# Nanobody design against a Nocardioides winged helix-turn-helix protein

The target was a winged helix-turn-helix domain-containing protein from Nocardioides, possibly a single domain of it.

Target sequence: MWEVQDVRLDPSTRRVWRGADEVVLSRKEFDLVHALISRAGEIVTRDELMRDVWHTSFWSSSKTIDVHLGWVRRKLGDDTRRPTLITTIRGRGLRFEVSAPVHGRASV

Starting nanobody, numbered sequentially along its chain: DVQLQESGGGLVQAGGSLRLSCAASGSLSGVNVLGWWRQAPGKEREFVARITFAGITRLADSVKGRFTISIDSAENTLALQMNRLKPEDTAVYYCFALGAGLYWGQGTQVTVSS

Predicted complex (target, then binder):
Amino acid sequence: MWEVQDVRLDPSTRRVWRGADEVVLSRKEFDLVHALISRAGEIVTRDELMRDVWHTSFWSSSKTIDVHLGWVRRKLGDDTRRPTLITTIRGRGLRFEVSAPVHGRASV
Amino acid sequence: DVQLQESGGGLVQAGGSLRLSCAASGSLSGVNVLGWWRQAPGKEREFVARITFAGITRLADSVKGRFTISIDSAENTLALQMNRLKPEDTAVYYCFALGAGLYWGQGTQVTVSS
Repeated sequence: MWEVQDVRLDPSTRRVWRGADEVVLSRKEFDLVHALISRAGEIVTRDELMRDVWHTSFWSSSKTIDVHLGWVRRKLGDDTRRPTLITTIRGRGLRFEVSAPVHGRASV
Repeated sequence: DVQLQESGGGLVQAGGSLRLSCAASGSLSGVNVLGWWRQAPGKEREFVARITFAGITRLADSVKGRFTISIDSAENTLALQMNRLKPEDTAVYYCFALGAGLYWGQGTQVTVSS
């Protein structure tokens, strides 16, 4: 079980919640969220995501990551312009945020 | 709940070494990984290293080859061995636990003088 902010993810049942609401993700959407939430606060590179989610070391484009990220953001209710859950770190990769940006503080 | 207590911080000259410890107590059944973050003045927190109870590790590129993370599973004590320290390593170091929640301690100051 992984829980960061109000997202919970259970790898054994492949179930995900945002707050009280269960969210239905596709297989790759789930694997993308799982790879990110289990490394919350870390920048996960596009190479790592292609290897870990799509099981390939040879890729000409990581556009599939961006397409799936768009679907994940919509389904989790994340803001595509100012995301609070999953941010793109330009030139480096993706990060599942440990706390929403701007107000700044993770609950601990 | 999980409680984390860091120790071992201090002042050290560049090139020196320091060993941080973190005692983990409380309910650890929901914890998947333990590790270290750091925060320098005016910067956001930065991942340093993590370890699973099976001993699988990941370190940030900036500390690879200089830092080693370990866990004493019998005592639930996390350690960070920091060698060849640089002024850029100056920060407050936070122990963290992640799983069915995210927990971290109060931090310990590490200062590396040039």

All structures and outcomes described here were predicted by a model, and none was checked by experiment.

Round 1. Editing N to A at position 32 and V to S at position 33, both in CDR1, ranked far lower than the start, which remained the parent sequence. N32 had hydrogen-bonded to the backbone of target M1, and both residues had rested against target W2. The smaller side chains may have left that indole ring poorly covered, although the variant had no reliable placement to inspect.

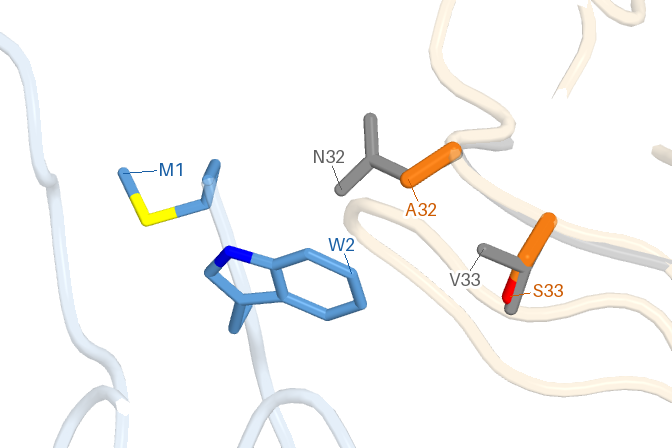
N to A at 32 and V to S at 33, overlaid on the parent's pose near target M1 and W2, with old side chains gray, new ones orange and target residues blue. The close-ups each come from a single predicted structure, whose polar contacts are dashed; the discussion ignores those that don't recur across predictions.

Round 2. With N to K at position 32 and R to K at position 58 (CDR2), the modelled interface improved, and this became the parent sequence. K32 gave up the hydrogen bond but lay against target M1 and W2, as lysine's long aliphatic stem allows. K58 kept the salt bridge to target E48, dropped the one to E42 and no longer sat close to the like-charged R39. Elsewhere, binder W37 lost contact with target G41, and binder R50 lost its hydrogen bond to the backbone of target S38. Either added packing or reduced repulsion could have outweighed these losses.

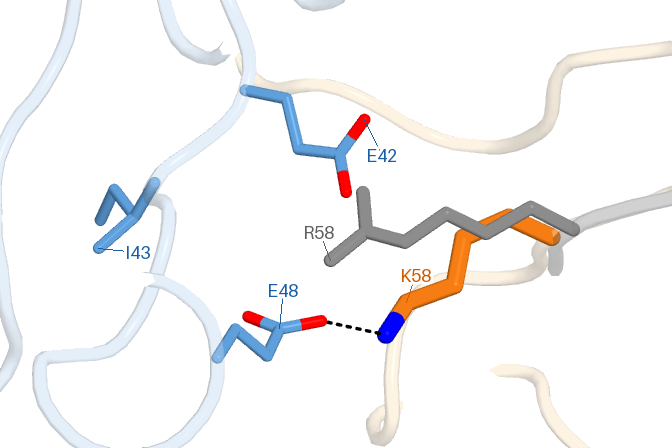
R to K at 58, with target E42, I43 and E48.

Round 3. V to S at position 33, paired with A to S at position 100 in CDR3, ranked much lower. No dependable binding mode emerged. A100 had touched target M1 and shared a backbone hydrogen bond with it. Serine at 33 had now appeared in two failed pairs, which cast suspicion on it without isolating it.

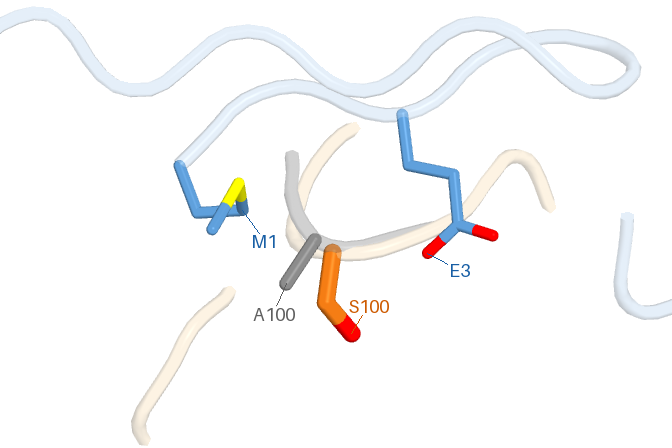
A to S at 100, overlaid on the parent's pose near target M1 and E3.

Round 4. The modelled interface deteriorated sharply after G to Q at position 99 and Y to F at position 103, both in CDR3. G99 had formed a backbone hydrogen bond with E3, in a target strand, whereas Y103 had no persistent contact. The variant could not be placed with confidence, perhaps because a side chain at 99 obstructed the close approach of the backbones.

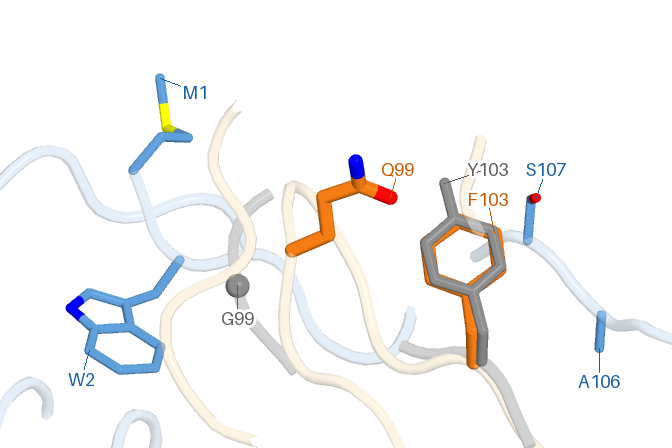
G to Q at 99 and Y to F at 103, overlaid on the parent's pose near target M1, W2, A106 and S107.

Round 5. R to L at position 50 in CDR2 and G to L at position 99 together ranked far below the parent sequence. R50 had formed a salt bridge with target E42, despite lying near target R39. Leucine could not supply that charge, and the glycine was also gone, so either edit might explain the uncertain docking.

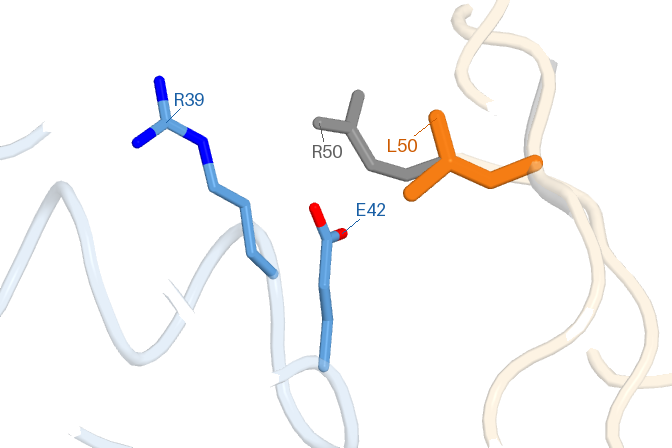
R to L at 50, overlaid on the parent's pose near target R39 and E42.

Round 6. A variant with K to I at position 32 and L to M at position 98 (CDR3) ranked much lower. Both original residues had leaned on target W2, and K32 on M1 too. The replacements were hydrophobic, yet the model found no convincing complex, suggesting that shape mattered here as well as nonpolar character.

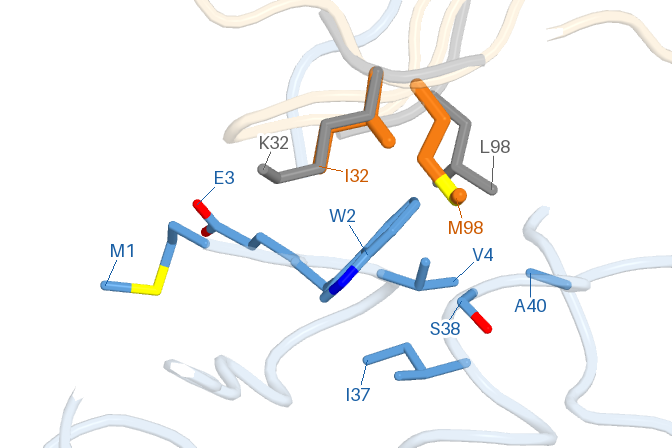
L to M at 98 and K to I at 32, overlaid on the parent's pose near target M1, W2, I37 and S38.

Round 7. K to L at position 32 with V to Q at position 33 made the modelled interface deteriorate severely. The parent's CDR1 contacts with target M1 and W2 gave way to an unresolved arrangement. Leucine lacked lysine's reach and charge, while glutamine was longer and more polar than valine, and their effects could not be separated.

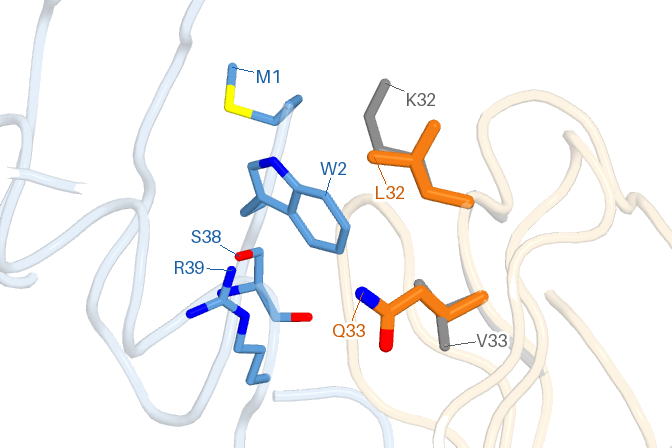
K to L at 32 and V to Q at 33, overlaid on the parent's pose near target M1, W2, S38 and R39.

Round 8. The edits L to W at position 98 and G to I at position 99 ranked far lower. They added bulk where the binder had met target W2 and the backbone of E3. Crowding was a plausible cause, but there was no trustworthy structure to confirm it.

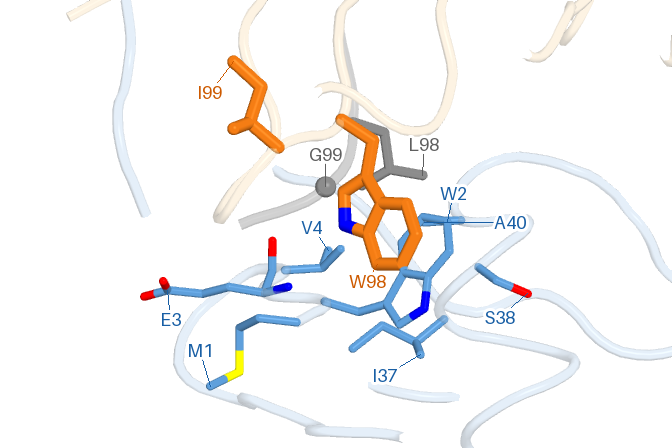
L to W at 98 and G to I at 99, overlaid on the parent's pose near target W2, E3, V4 and I37.

Round 9. After R to V at position 50 and L to E at position 98, the design again ranked much lower, with its position on the target undetermined. Valine removed the charge that had paired with target E42, and glutamate put a carboxylate where leucine had covered target W2. Both were chemically unpromising exchanges.

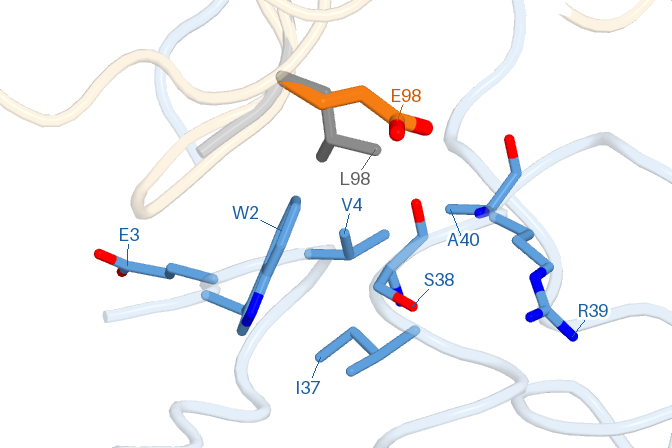
L to E at 98, overlaid on the parent's pose near target W2, E3, I37 and R39.

Round 10. G to L at position 101 and L to I at position 102, both in CDR3, ranked well below the parent sequence, a large drop. G101 had only grazed target E3, while L102 had sat against target V98. Lost loop flexibility or altered branching might explain why no clear complex formed in the model.

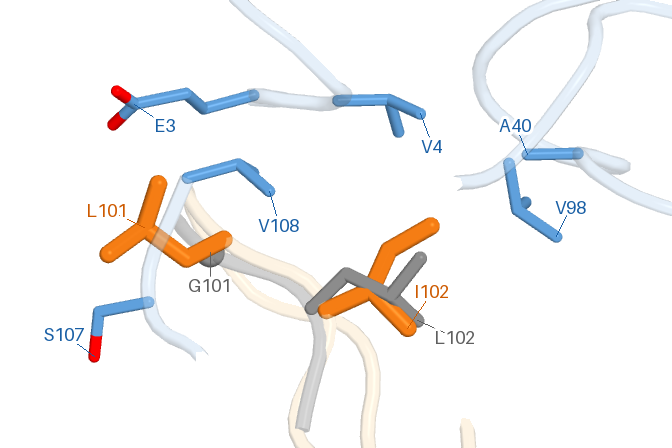
L to I at 102 and G to L at 101, overlaid on the parent's pose near target E3, V4 and V98.

Round 11. With G to R at position 99 and Y to F at position 103, the modelled interface deteriorated greatly. As in round 4, the backbone link to target E3 was exchanged for an uncertain placement. A positive charge near that glutamate did not rescue the pair.

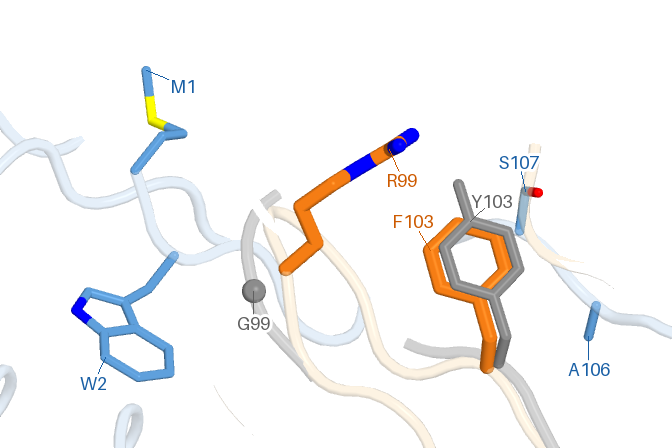
G to R at 99 and Y to F at 103, overlaid on the parent's pose near target M1, W2, A106 and S107.

Round 12. T to D at position 52 and T to S at position 57, both in CDR2, ranked higher and were carried forward as the new parent sequence. Neither position touched the target consistently before or after, so their contacts did not explain the gain.

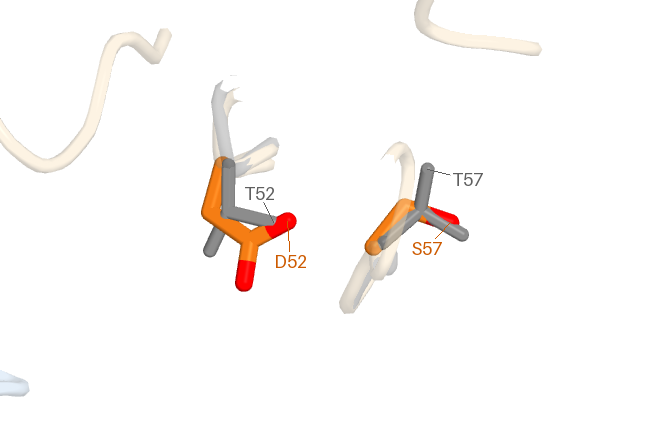
T to D at 52 and T to S at 57, with no target residue near enough to be drawn.

Round 13. A to K at position 100 and L to S at position 102 left the ranking essentially unchanged, and the parent sequence was kept. The binder shifted, with K100 only brushing target M1 and E3, and S102 only brushing target E3 and V98. Binder W37 moved from target V98 to E42, binder R50 added packing against E42, and binder F96 reached V98. Salt bridges present in the parent, from binder E44 to target R95 and binder K58 to target E42, disappeared. The gains and losses apparently balanced.

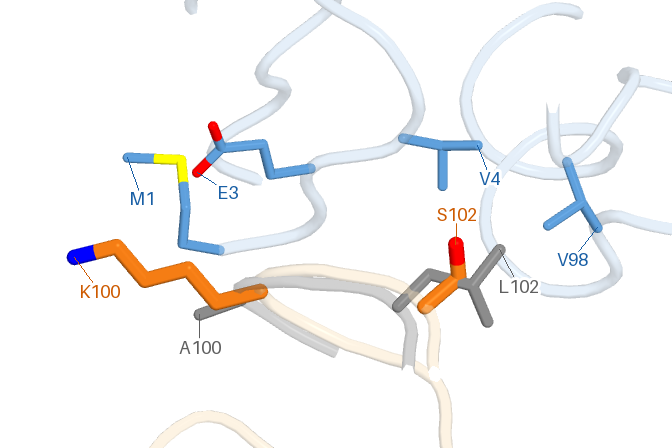
A to K at 100 and L to S at 102, with target M1, E3, V4 and V98.

Round 14. V to T at position 33 with A to K at position 100 ranked about level with the parent sequence and was not adopted. T33 made only marginal contact with target W2. K100 preserved both the packing and the backbone hydrogen bond with target M1, consistent with a main-chain interaction that could accept a longer side chain.

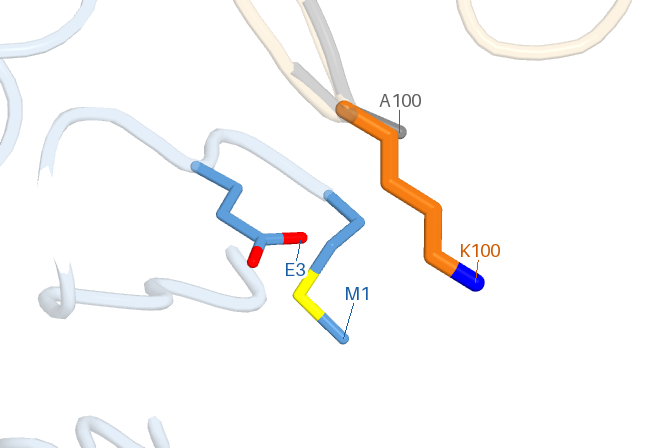
A to K at 100, with target M1 and E3.

Round 15. The modelled interface deteriorated heavily with G to F at position 99 and L to V at position 102. The parent's contacts there, with target E3 and V98, had no reliable counterpart. Since a variant with serine at 102 had been tolerated, the ring at 99 seemed the likelier cause.

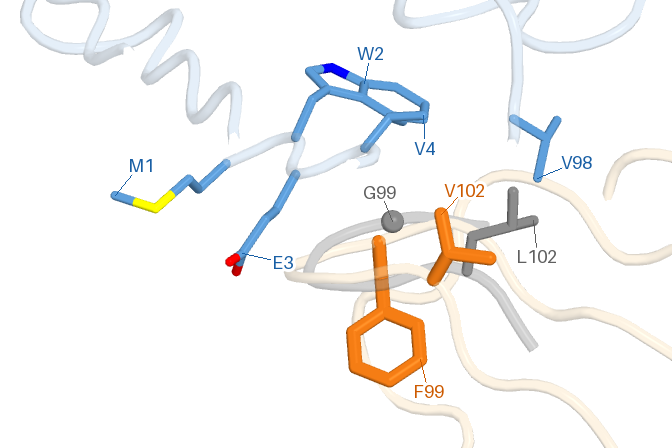
L to V at 102 and G to F at 99, with target M1, W2, E3, V4 and V98.

Round 16. G to S at position 99 and Y to D at position 103 ranked far lower. The binder's placement was once more doubtful. Even a small side chain may have disturbed the backbone pairing with target E3, though losing the aromatic ring at 103 could also have contributed.

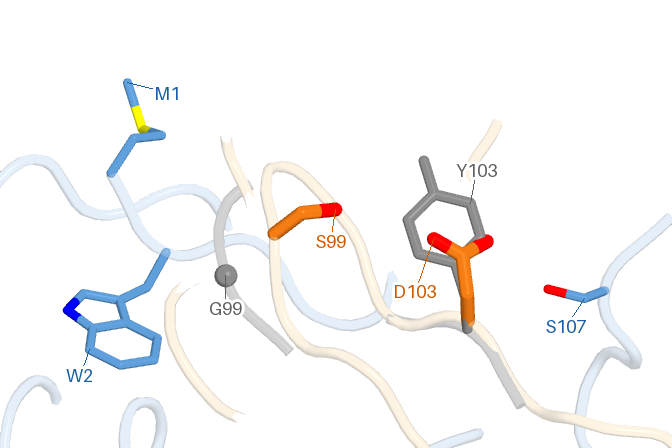
G to S at 99 and Y to D at 103, overlaid on the parent's pose near target M1, W2 and S107.

Round 17. V to T at position 33 and Y to W at position 103 ranked higher, and both edits were kept. T33 again had only faint contact with target W2, and W103, like the tyrosine, made no lasting target contact. The contacts therefore offered no explanation, and neither edit was tested alone.

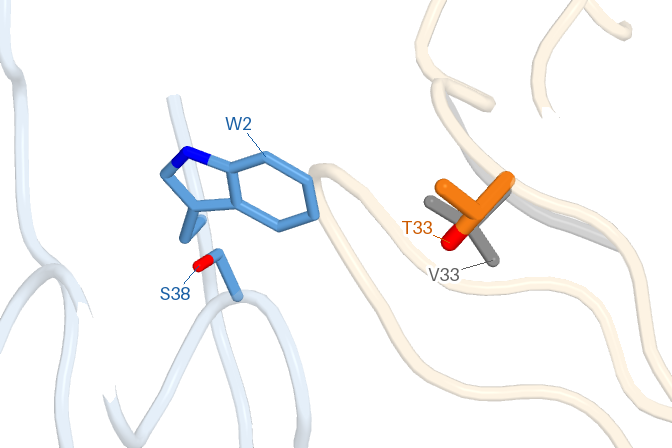
V to T at 33, with target W2 and S38.

The round 17 design was the best overall, ranking far higher than the start with a confidently predicted interface. It carried K32, T33, D52, S57, K58 and W103.

Final sequence: DVQLQESGGGLVQAGGSLRLSCAASGSLSGVKTLGWWRQAPGKEREFVARIDFAGISKLADSVKGRFTISIDSAENTLALQMNRLKPEDTAVYYCFALGAGLWWGQGTQVTVSS

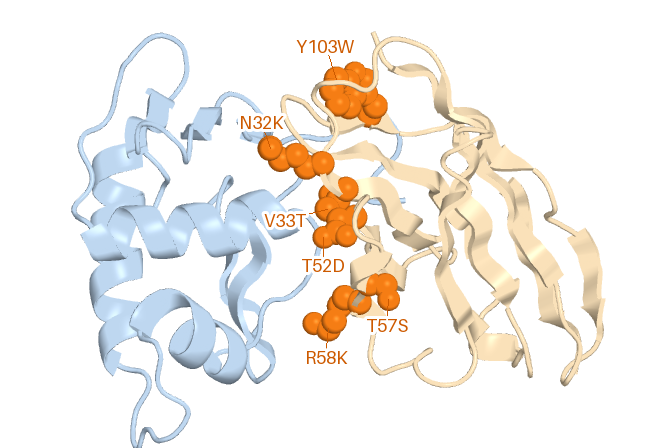
The final complex, with the target pale blue, the binder pale orange and side chains that differ from the start as orange spheres.

The predictions favored a binder that paired its CDR3 backbone with the target's N-terminus, G99 with E3 and A100 with M1. Glycine at 99 was the clearest preference: every replacement ranked far lower, though each came with another edit. Position 100 could accept lysine. Around target M1 and W2, the models favored the long stem of K32, leucine at 98 and a small branched valine or threonine at 33. Pairs with A, I or L at 32, S or Q at 33, or M, W or E at 98 fared poorly.

Elsewhere, the favored design set nonpolar W37 and L102 against target V98, and F47 against target E42. It offered positive charge to the target's acidic residues, R50 to E42 and K58 to E42 and E48, while binder E44 met target R95. D52, S57 and W103 accompanied gains without a direct contact to account for them. The predictions argued most strongly against adding a side chain at 99, and more tentatively against removing the charge at 50 or adding bulk at 101.